Researcher: The target is an RSE1/DDB1/CPSF1 first beta-propeller domain-containing protein from Dinophyceae.

Target sequence: MSFGVFQQLAPSAVVDCSTFASFTSPDASNLVLCRGDRLEVYHLLQKQNRLRLAFATNLAGRVEALATIRPRPGAPENLVILFRRASYLVVVRYEQALGSIQTCGQHLLISSAVS

Starting minibinder: GRVVYPPEGSRPVSLSTASDDPNLPDYAYLDADGALRLRIEIDGLVTDVSIAFDPESDRYRISVRRSRLN

Backbone model:
């Protein structure tokens, strides 16, 4: 006889950054969340006022800032991600064949400590 | 110091920033050529970042310029 089920609730996670974007396609309504070193992308189901997870993935670290950029009219938006301590900047786009992100630009932003 | 405003023909861009980092970018904007510009200050060192799509390579060109506050 089982003795009750203890359901471990997911811990409350702090959202570090969030944005709305047409990320997964030019017509998509996506909510993008960064919490810890995870990126979560949702579809906004406008007729139903609901969210449906599109995908989630791990990033190279914790996010400090998030913005969107559109490479050309009619294209999906891409995400600009600044990592903590302004150490590294990456631009990612959605790659449908992967069902996740693909890096399409990056730059190290380490301050010079010695010369 | 002086307040820096975006150049004419630019558009402010919303940044979502982590609330616990004192080195967050001051602001972001799209310039007239569509490049995203960021300004980051750390310990008196200003890092200006320009992010522009390069259609020839189908990638973003990222340029970084540093200067020291006086």
């Amino acid at each position: 006889m089982s003795f009750g089920v203890f359901q471990q609730l997911a811990p409350s996670a702090v959202v570090d950054c969030s944005t709305f974007a047409s990320f997964t396609s030019p017509d998509a309504s996506n909510l993008v969340l960064c919490r810890g070193d995870r990126l979560e992308v949702y579809h906004l189901l406008q007729k139903q006022n609901r969210l449906r997870l599109a995908f989630a993935t791990n990033l190279a670290g914790r996010v400090e800032a998030l913005a969107t950029i559109r490479p050309r009219p009619g294209a999906p938006e891409n995400l600009v991600i600044l990592f903590r301590r302004a150490s590294y900047l990456v631009v990612v786009r959605y790659e449908q064949a992967l069902g996740s992100i693909q890096t399409c630009g990056q730059h190290l932003l380490i301050s010079s400590a010695v010369s | 110091g002086r307040v820096v405003y975006p150049p004419e023909g630019s558009r402010p861009v919303s940044l979502s920033t982590a609330s616990d980092d004192p080195n967050l970018p001051d602001y972001a904007y799209l310039d007239a050529d569509g490049a995203l510009r960021l300004r980051i200050e750390i310990d008196g060192l200003v890092t200006d970042v320009s992010i522009a799509f390069d259609p020839e390579s189908d990638r973003y060109r990222i340029s970084v310029r540093r200067s020291r506050l006086n």

All structures and binding effects discussed here are computed predictions, not measurements.

What does p.Leu45Ile do in the binder's fourth strand, where the leucine grazes target Ser111?

Modeller: Predicted binding is about the same, so the starting design remains the reference, our best so far. Isoleucine makes no lasting contact, suggesting that the original touch contributes little.

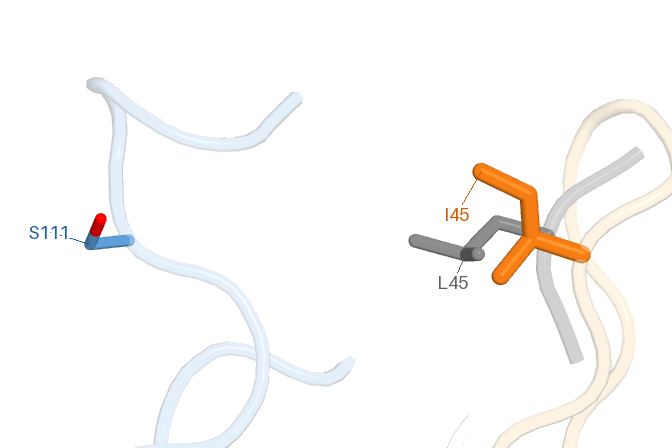
Binder p.Leu45Ile beside target Ser111, with the old side chain gray, the new one orange and target residues blue. The close-ups each come from a single predicted structure, whose polar contacts are dashed; the text follows the consensus of the predictions, so the two can differ.

Researcher: What about p.Thr17Val, p.Asn23Arg and p.Ile62Gln? The first two are loop positions that brush the target around Glu64, while the fifth-strand isoleucine rests on target Gly105, Gln106 and His107.

Modeller: This candidate is predicted to bind far worse. Valine keeps its light contacts, arginine has none, and glutamine loses target Gly105. Binder Ile51 and Val64 also lose packing. Polarity at position 62 may be responsible, though the substitutions come together.

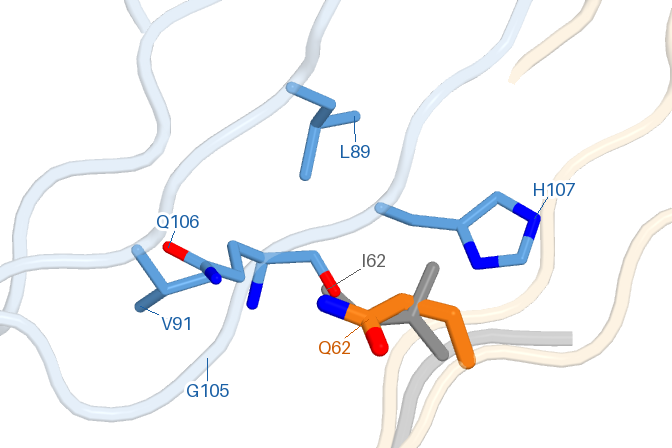
Binder p.Ile62Gln with target Leu89, Val91, Gly105, Gln106 and His107.

Researcher: And p.Ile62Glu alone, replacing that same isoleucine?

Modeller: It too is predicted to bind far worse. Glutamate packs only against target His107. With target Leu89 and Val91 nearby, this site probably suits a hydrocarbon and poorly repays the cost of stripping water from a charged or polar group.

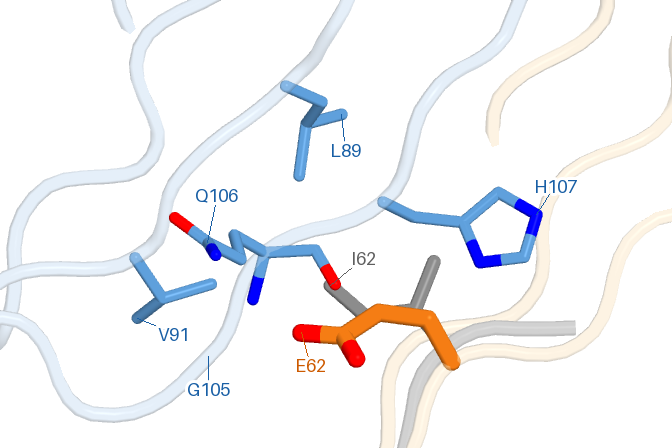
Binder p.Ile62Glu with target Leu89, Val91 and His107.

Researcher: How do p.Ala18Phe, p.Pro25Ala and p.Leu36Tyr fare? In the loop, alanine meets target Asp16 and Glu64, and proline meets target Ala65 and Leu82. The third-strand leucine lies against target Val80.

Modeller: Predicted binding is far worse. Phenylalanine keeps the alanine's contacts, but position 25 lets go and tyrosine shifts to target Ile69. Binder Ile40, Val49 and Ile51 lose contacts too, so the changed sizes may unseat the sheet.

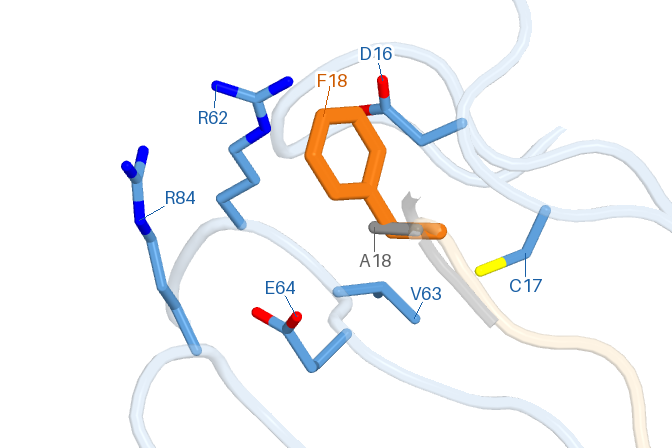
Binder p.Ala18Phe with target Asp16, Glu64 and Arg84.

Researcher: Take the strand substitutions p.Leu38Glu, p.Ile42Glu and p.Phe53Thr. The leucine grazes target Leu89, the isoleucine grazes target Arg85 and Ala86, and the phenylalanine sits against target Pro71.

Modeller: The candidate is predicted to bind far worse, and it cannot be placed reliably on the target. Adding charges to a largely hydrophobic face is a plausible cause, but there are no dependable contacts to check.

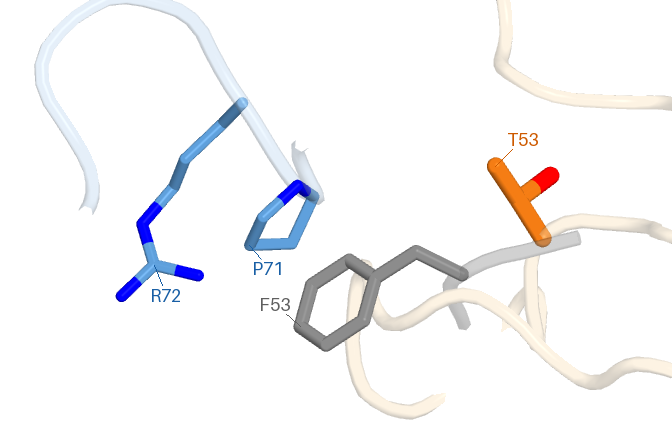
Binder p.Phe53Thr, laid onto the earlier design's pose, with target Pro71 and Arg72.

Researcher: What happens with p.Leu36Ala, p.Leu38Gly and p.Asp58Asn? The leucines touch target Val80 and, lightly, Leu89. The fifth-strand aspartate forms a salt bridge and a backbone hydrogen bond with target Arg93.

Modeller: Binding is expected to be far worse, again with no trustworthy arrangement of the complex. Hydrophobic bulk and a charge both disappear, and glycine tends to destabilize strands. Any of these could contribute.

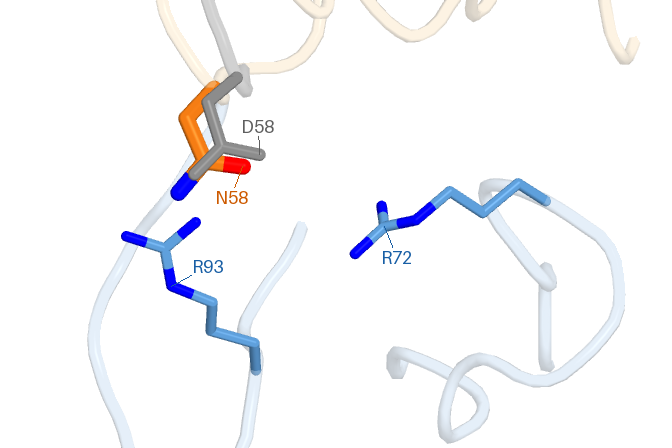
Binder p.Asp58Asn with target Arg72 and Arg93.

Researcher: Consider p.Ser16Val, p.Ala18Gly and p.Ile51Leu. The loop serine touches target Cys17 and hydrogen-bonds to the backbones of target Ser18 and Leu66. The alanine pairs backbones with target Glu64, and the fourth-strand isoleucine contacts target Val80 and Leu89.

Modeller: This combination is predicted to bind far worse. Valine, lacking a hydroxyl, loses the bond to target Ser18. Glycine gives up packing and bonds to target Asp16 instead, while leucine loses target Leu89. Both loop and sheet appear to fit less closely.

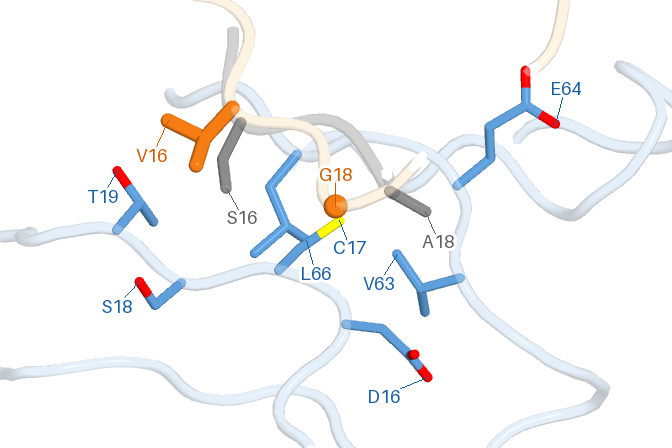
Binder p.Ser16Val and p.Ala18Gly with target Asp16, Ser18, Glu64 and Leu66.

Researcher: What of p.Ser16Arg, p.Pro25Val and p.Gly34Ala? The serine makes those hydrogen bonds, the proline rests on target Ala65 and Leu82, and the third-strand glycine has no regular partner.

Modeller: The candidate is predicted to bind worse. Arginine only brushes target Glu64, valine target Leu82, and alanine target Ile69 and Arg70. The serine's bonds are gone, perhaps because arginine is too long for its site.

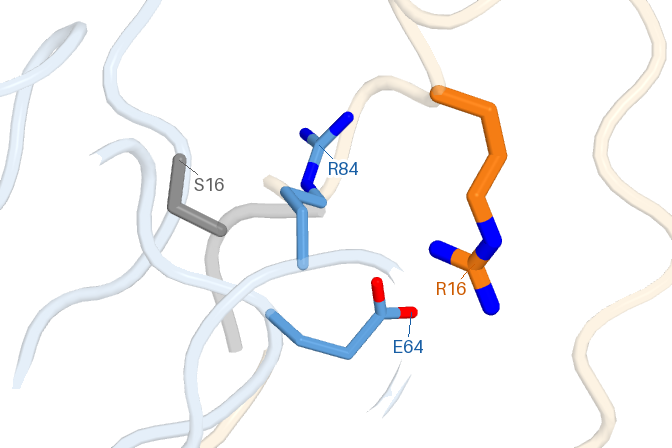
Binder p.Ser16Arg with target Glu64 and Arg84, the old binder laid onto the new pose.

Researcher: And p.Asp21Glu, p.Leu45Trp and p.Phe53Thr? The loop aspartate lies near the like charge of target Glu64, the leucine skims target Ser111, and the phenylalanine meets target Pro71.

Modeller: Modelled binding is far worse. Neither glutamate nor tryptophan holds a contact. Threonine still touches target Pro71 and adds a hydrogen bond to its backbone, but packing rearranges elsewhere. That bond may be a poor exchange for an aromatic ring against proline.

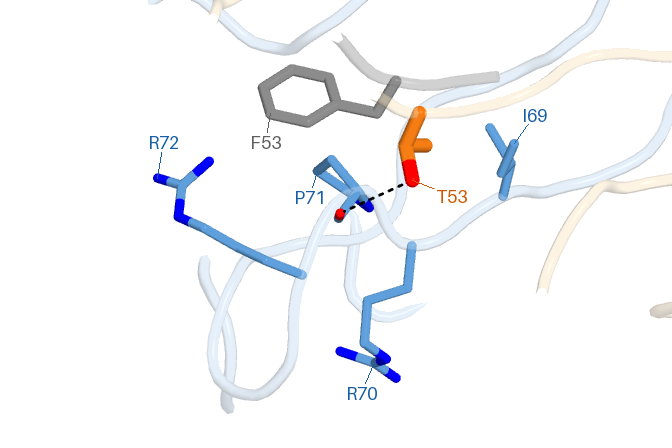
Binder p.Phe53Thr with target Ile69, Arg70, Pro71 and Arg72.

Researcher: What does p.Tyr27Ala do? This loop tyrosine has no stable contact with the target.

Modeller: It is predicted to bind better and becomes the reference. Alanine makes no contact either, but binder Asp21 gains packing and a salt bridge with target Arg84, while binder Leu24 and Val49 lose some packing. The effect looks indirect: removing the ring may let the loop settle differently, even though binder Asp20 approaches the like charge of target Asp16.

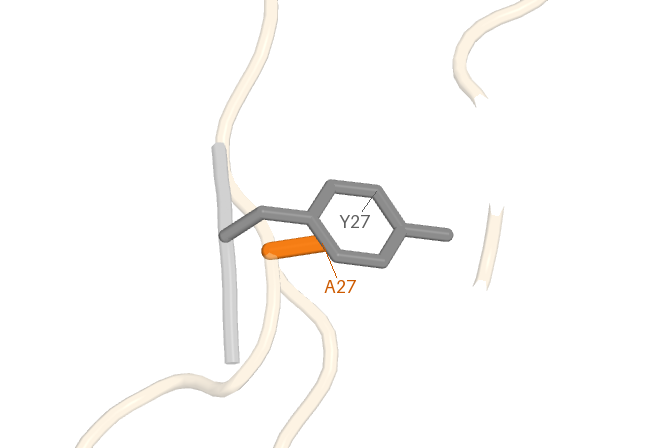
Binder p.Tyr27Ala, with no target residue close enough to draw.

Researcher: What does p.Tyr29Trp do on that background? This second-strand tyrosine also lacks a stable target contact.

Modeller: The candidate is predicted to bind worse. Tryptophan stays clear of the target, and binder Asp21 loses its salt bridge to target Arg84. The larger ring may disturb the loop from within the binder.

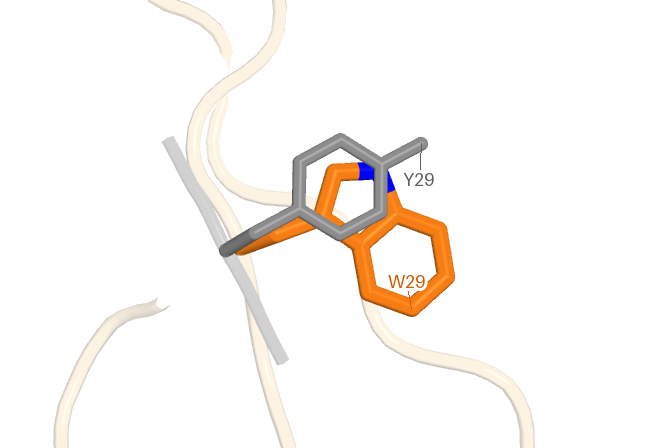
Binder p.Tyr29Trp, with no target residue near enough to show.

Researcher: How about p.Leu24Phe, p.Ile42Leu and p.Thr47Ile? The loop leucine's backbone hydrogen-bonds to target Glu64, the isoleucine skims target Arg85 and Ala86, and the fourth-strand threonine has no settled contact.

Modeller: Predicted binding is worse. Phenylalanine packs against target Glu64 and Leu82, leucine against target Arg85 and Ile110, and isoleucine against target Ile110. However, the reference's salt bridge from binder Asp20 to target Arg84 disappears. These contacts do not clearly explain the decline.

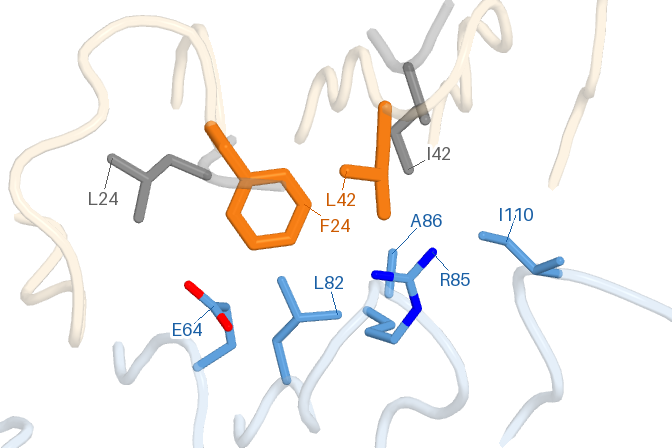
Binder p.Leu24Phe and p.Ile42Leu with target Glu64, Leu82, Arg85 and Ile110.

Researcher: Take p.Ser16Val, p.Ile62Asn and p.Val64Leu. The serine bonds to target Ser18, and the two fifth-strand residues cover target Gly105 through His107, plus Leu109.

Modeller: This candidate is predicted to bind far worse. The serine's bond is lost, as is packing on target Gly105 and Leu109, although asparagine bonds to the backbone of target Gln106. That fits a preference for hydrophobic packing at binder position 62.

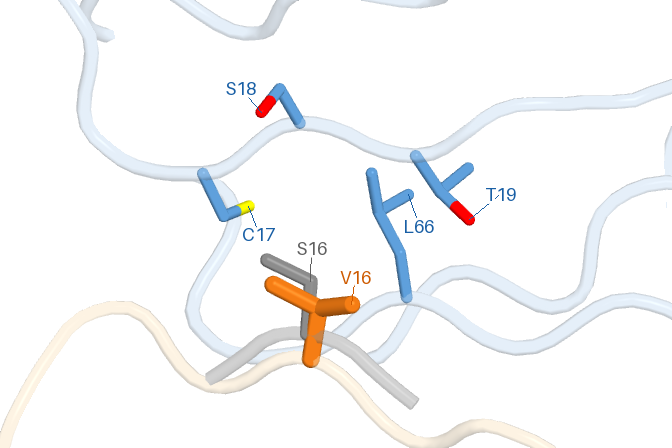
Binder p.Ser16Val with target Cys17, Ser18, Thr19 and Leu66.

Researcher: What about p.Tyr60Asp? This fifth-strand tyrosine lies among target Ile69, Asn78, Val91 and Cys104, hydrogen-bonding to the asparagine and pairing backbones with the cysteine.

Modeller: It is predicted to bind worse. Aspartate retains both hydrogen bonds but loses packing against target Ile69 and Asn78. The ring's broad surface probably supplies something those bonds cannot.

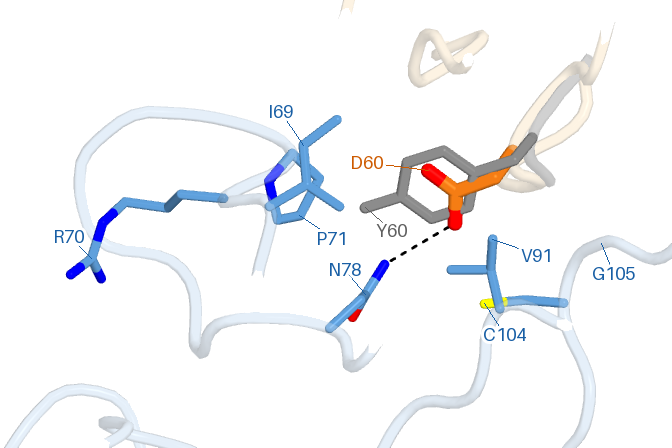
Binder p.Tyr60Asp with target Ile69, Asn78, Val91 and Cys104.

Researcher: And p.Ser16Thr, p.Thr17His and p.Phe53Met? The serine bonds to target Ser18 and Leu66, the threonine brushes target Ala65 and its surroundings, and the phenylalanine contacts target Pro71.

Modeller: Computed binding is far worse. Yet threonine preserves the serine's bonds, histidine packs against target Ala65, and methionine still reaches target Pro71. Binder Asp20 loses its salt bridge, but the contacts leave so large a drop unexplained.

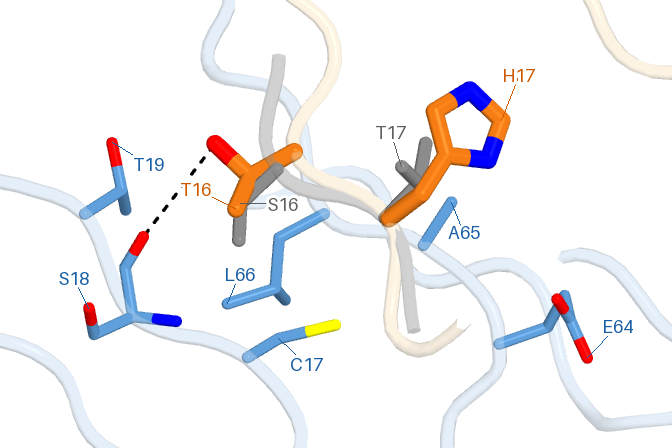
Binder p.Ser16Thr and p.Thr17His with target Cys17, Ser18, Ala65 and Leu66.

Researcher: How do p.Asp20Glu, p.Phe53Lys and p.Arg59Gln fare? The loop aspartate pairs with target Arg84, and the phenylalanine meets target Pro71. The fifth-strand arginine touches target Cys104 and bonds to the backbone of target Thr103.

Modeller: The candidate is predicted to bind far worse. Glutamate loses the salt bridge and glutamine loses the hydrogen bond, while lysine remains against target Pro71. The lost polar links and the missing ring may all contribute.

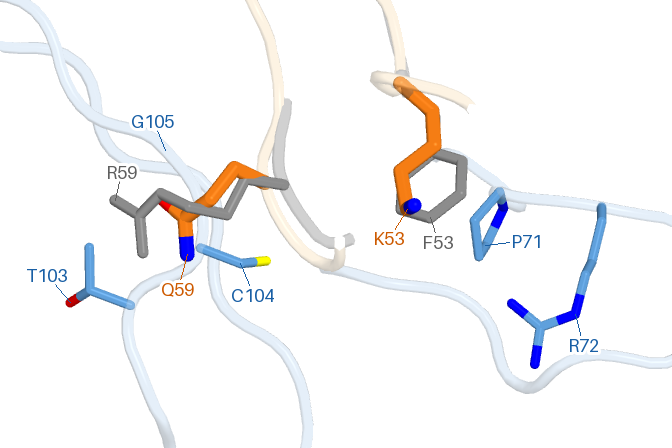
Binder p.Arg59Gln and p.Phe53Lys with target Pro71, Thr103 and Cys104.

Researcher: Consider p.Asn23Trp, p.Leu24Lys and p.Tyr60Leu. In the reference, the asparagine packs against target Arg85 and bonds to its backbone, the leucine bonds to target Glu64, and the tyrosine occupies the site around target Asn78.

Modeller: Binding is predicted to be far worse, and no reliable placement emerges. Losing the tyrosine ring could matter, as it seems to with aspartate, but the loop substitutions may share responsibility.

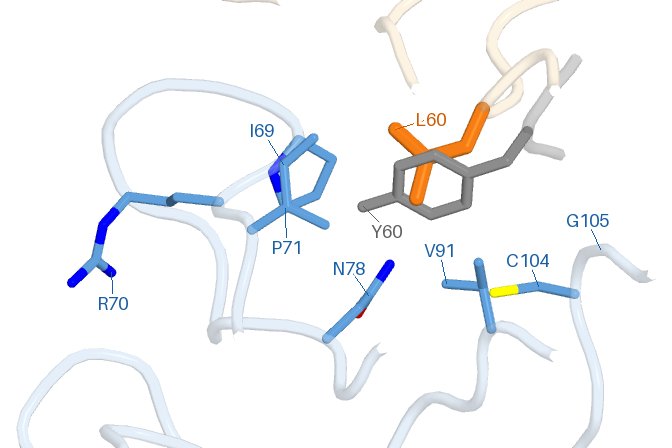
Binder p.Tyr60Leu with target Ile69, Asn78, Val91 and Cys104.

Researcher: What about p.Leu24Phe, p.Ile42Leu and p.Ile51Val? Binder Leu24 bonds to target Glu64, binder Ile42 skims target Arg85 and Ala86, and binder Ile51 rests on target Val80 and Leu89.

Modeller: This candidate is predicted to bind better and becomes the reference. Phenylalanine covers target Glu64, Ala65 and Leu82, leucine packs against target Arg85, and valine touches its site only lightly. Binder Leu15, Thr17 and Ser19 gain contacts with target Glu64 or Ala65. Binder Asp20 loses its salt bridge, but both loop aspartates escape nearby like charges.

The first two substitutions also appear in the weaker-predicted candidate with p.Thr47Ile, so context matters. The smaller valine may let the loop seat more closely, or keeping binder Thr47 may be important.

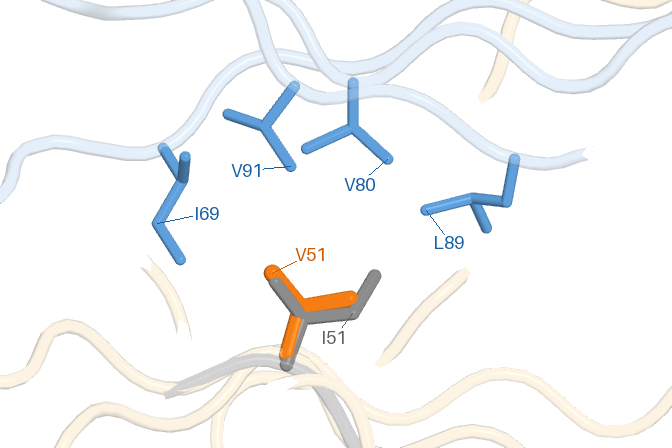
Binder p.Ile51Val with target Ile69, Val80, Leu89 and Val91.

Researcher: Which design is best overall?

Modeller: The one carrying p.Leu24Phe, p.Tyr27Ala, p.Ile42Leu and p.Ile51Val. It is predicted to bind far better than the start, with a confidently modelled interface.

Final sequence: GRVVYPPEGSRPVSLSTASDDPNFPDAAYLDADGALRLRIELDGLVTDVSVAFDPESDRYRISVRRSRLN

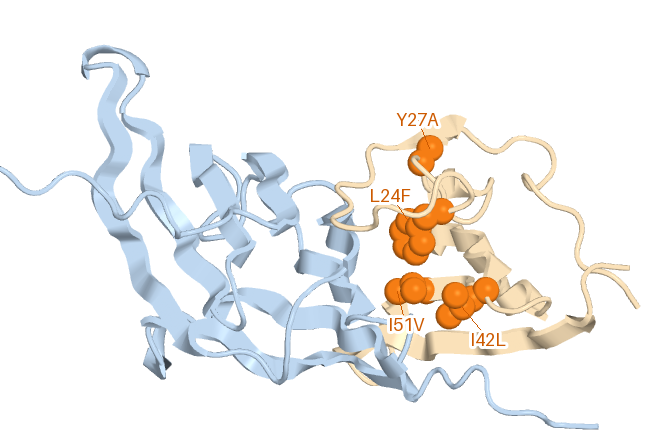
The final complex, with the target pale blue, the binder pale orange and side chains that differ from the start as orange spheres.

Researcher: What does this target want from a binder?

Modeller: The predictions favor a hydrogen-bonded loop beside a largely hydrophobic sheet. In the binder's loop, small Ser16 and Ala18 bond to the target backbone at Ser18, Leu66 and Glu64. A small residue at binder position 27 helps, apparently indirectly. Binder Phe24 covers target Ala65 and Leu82, and is favored in company with binder Leu42 and Val51.

On the binder's sheet, they favor aromatic Tyr60 beside target Ile69 and Asn78, and hydrophobic Ile62 against target Gly105 through His107, each supported by a single substitution. With less direct evidence, they favor keeping binder Leu36, Leu38, Ile40, Val49 and Val64 nonpolar, Phe53 against target Pro71, and binder Asp58 and Arg59 linked to target Arg93 and Thr103.

They disfavor polar or charged replacements on that hydrophobic face and a larger ring at binder position 29. Every candidate replacing binder Ser16 or Phe53 is also predicted to bind worse, though always alongside other substitutions. Added contacts alone do not ensure better predicted binding, probably because loop and sheet must fit the target at the same time.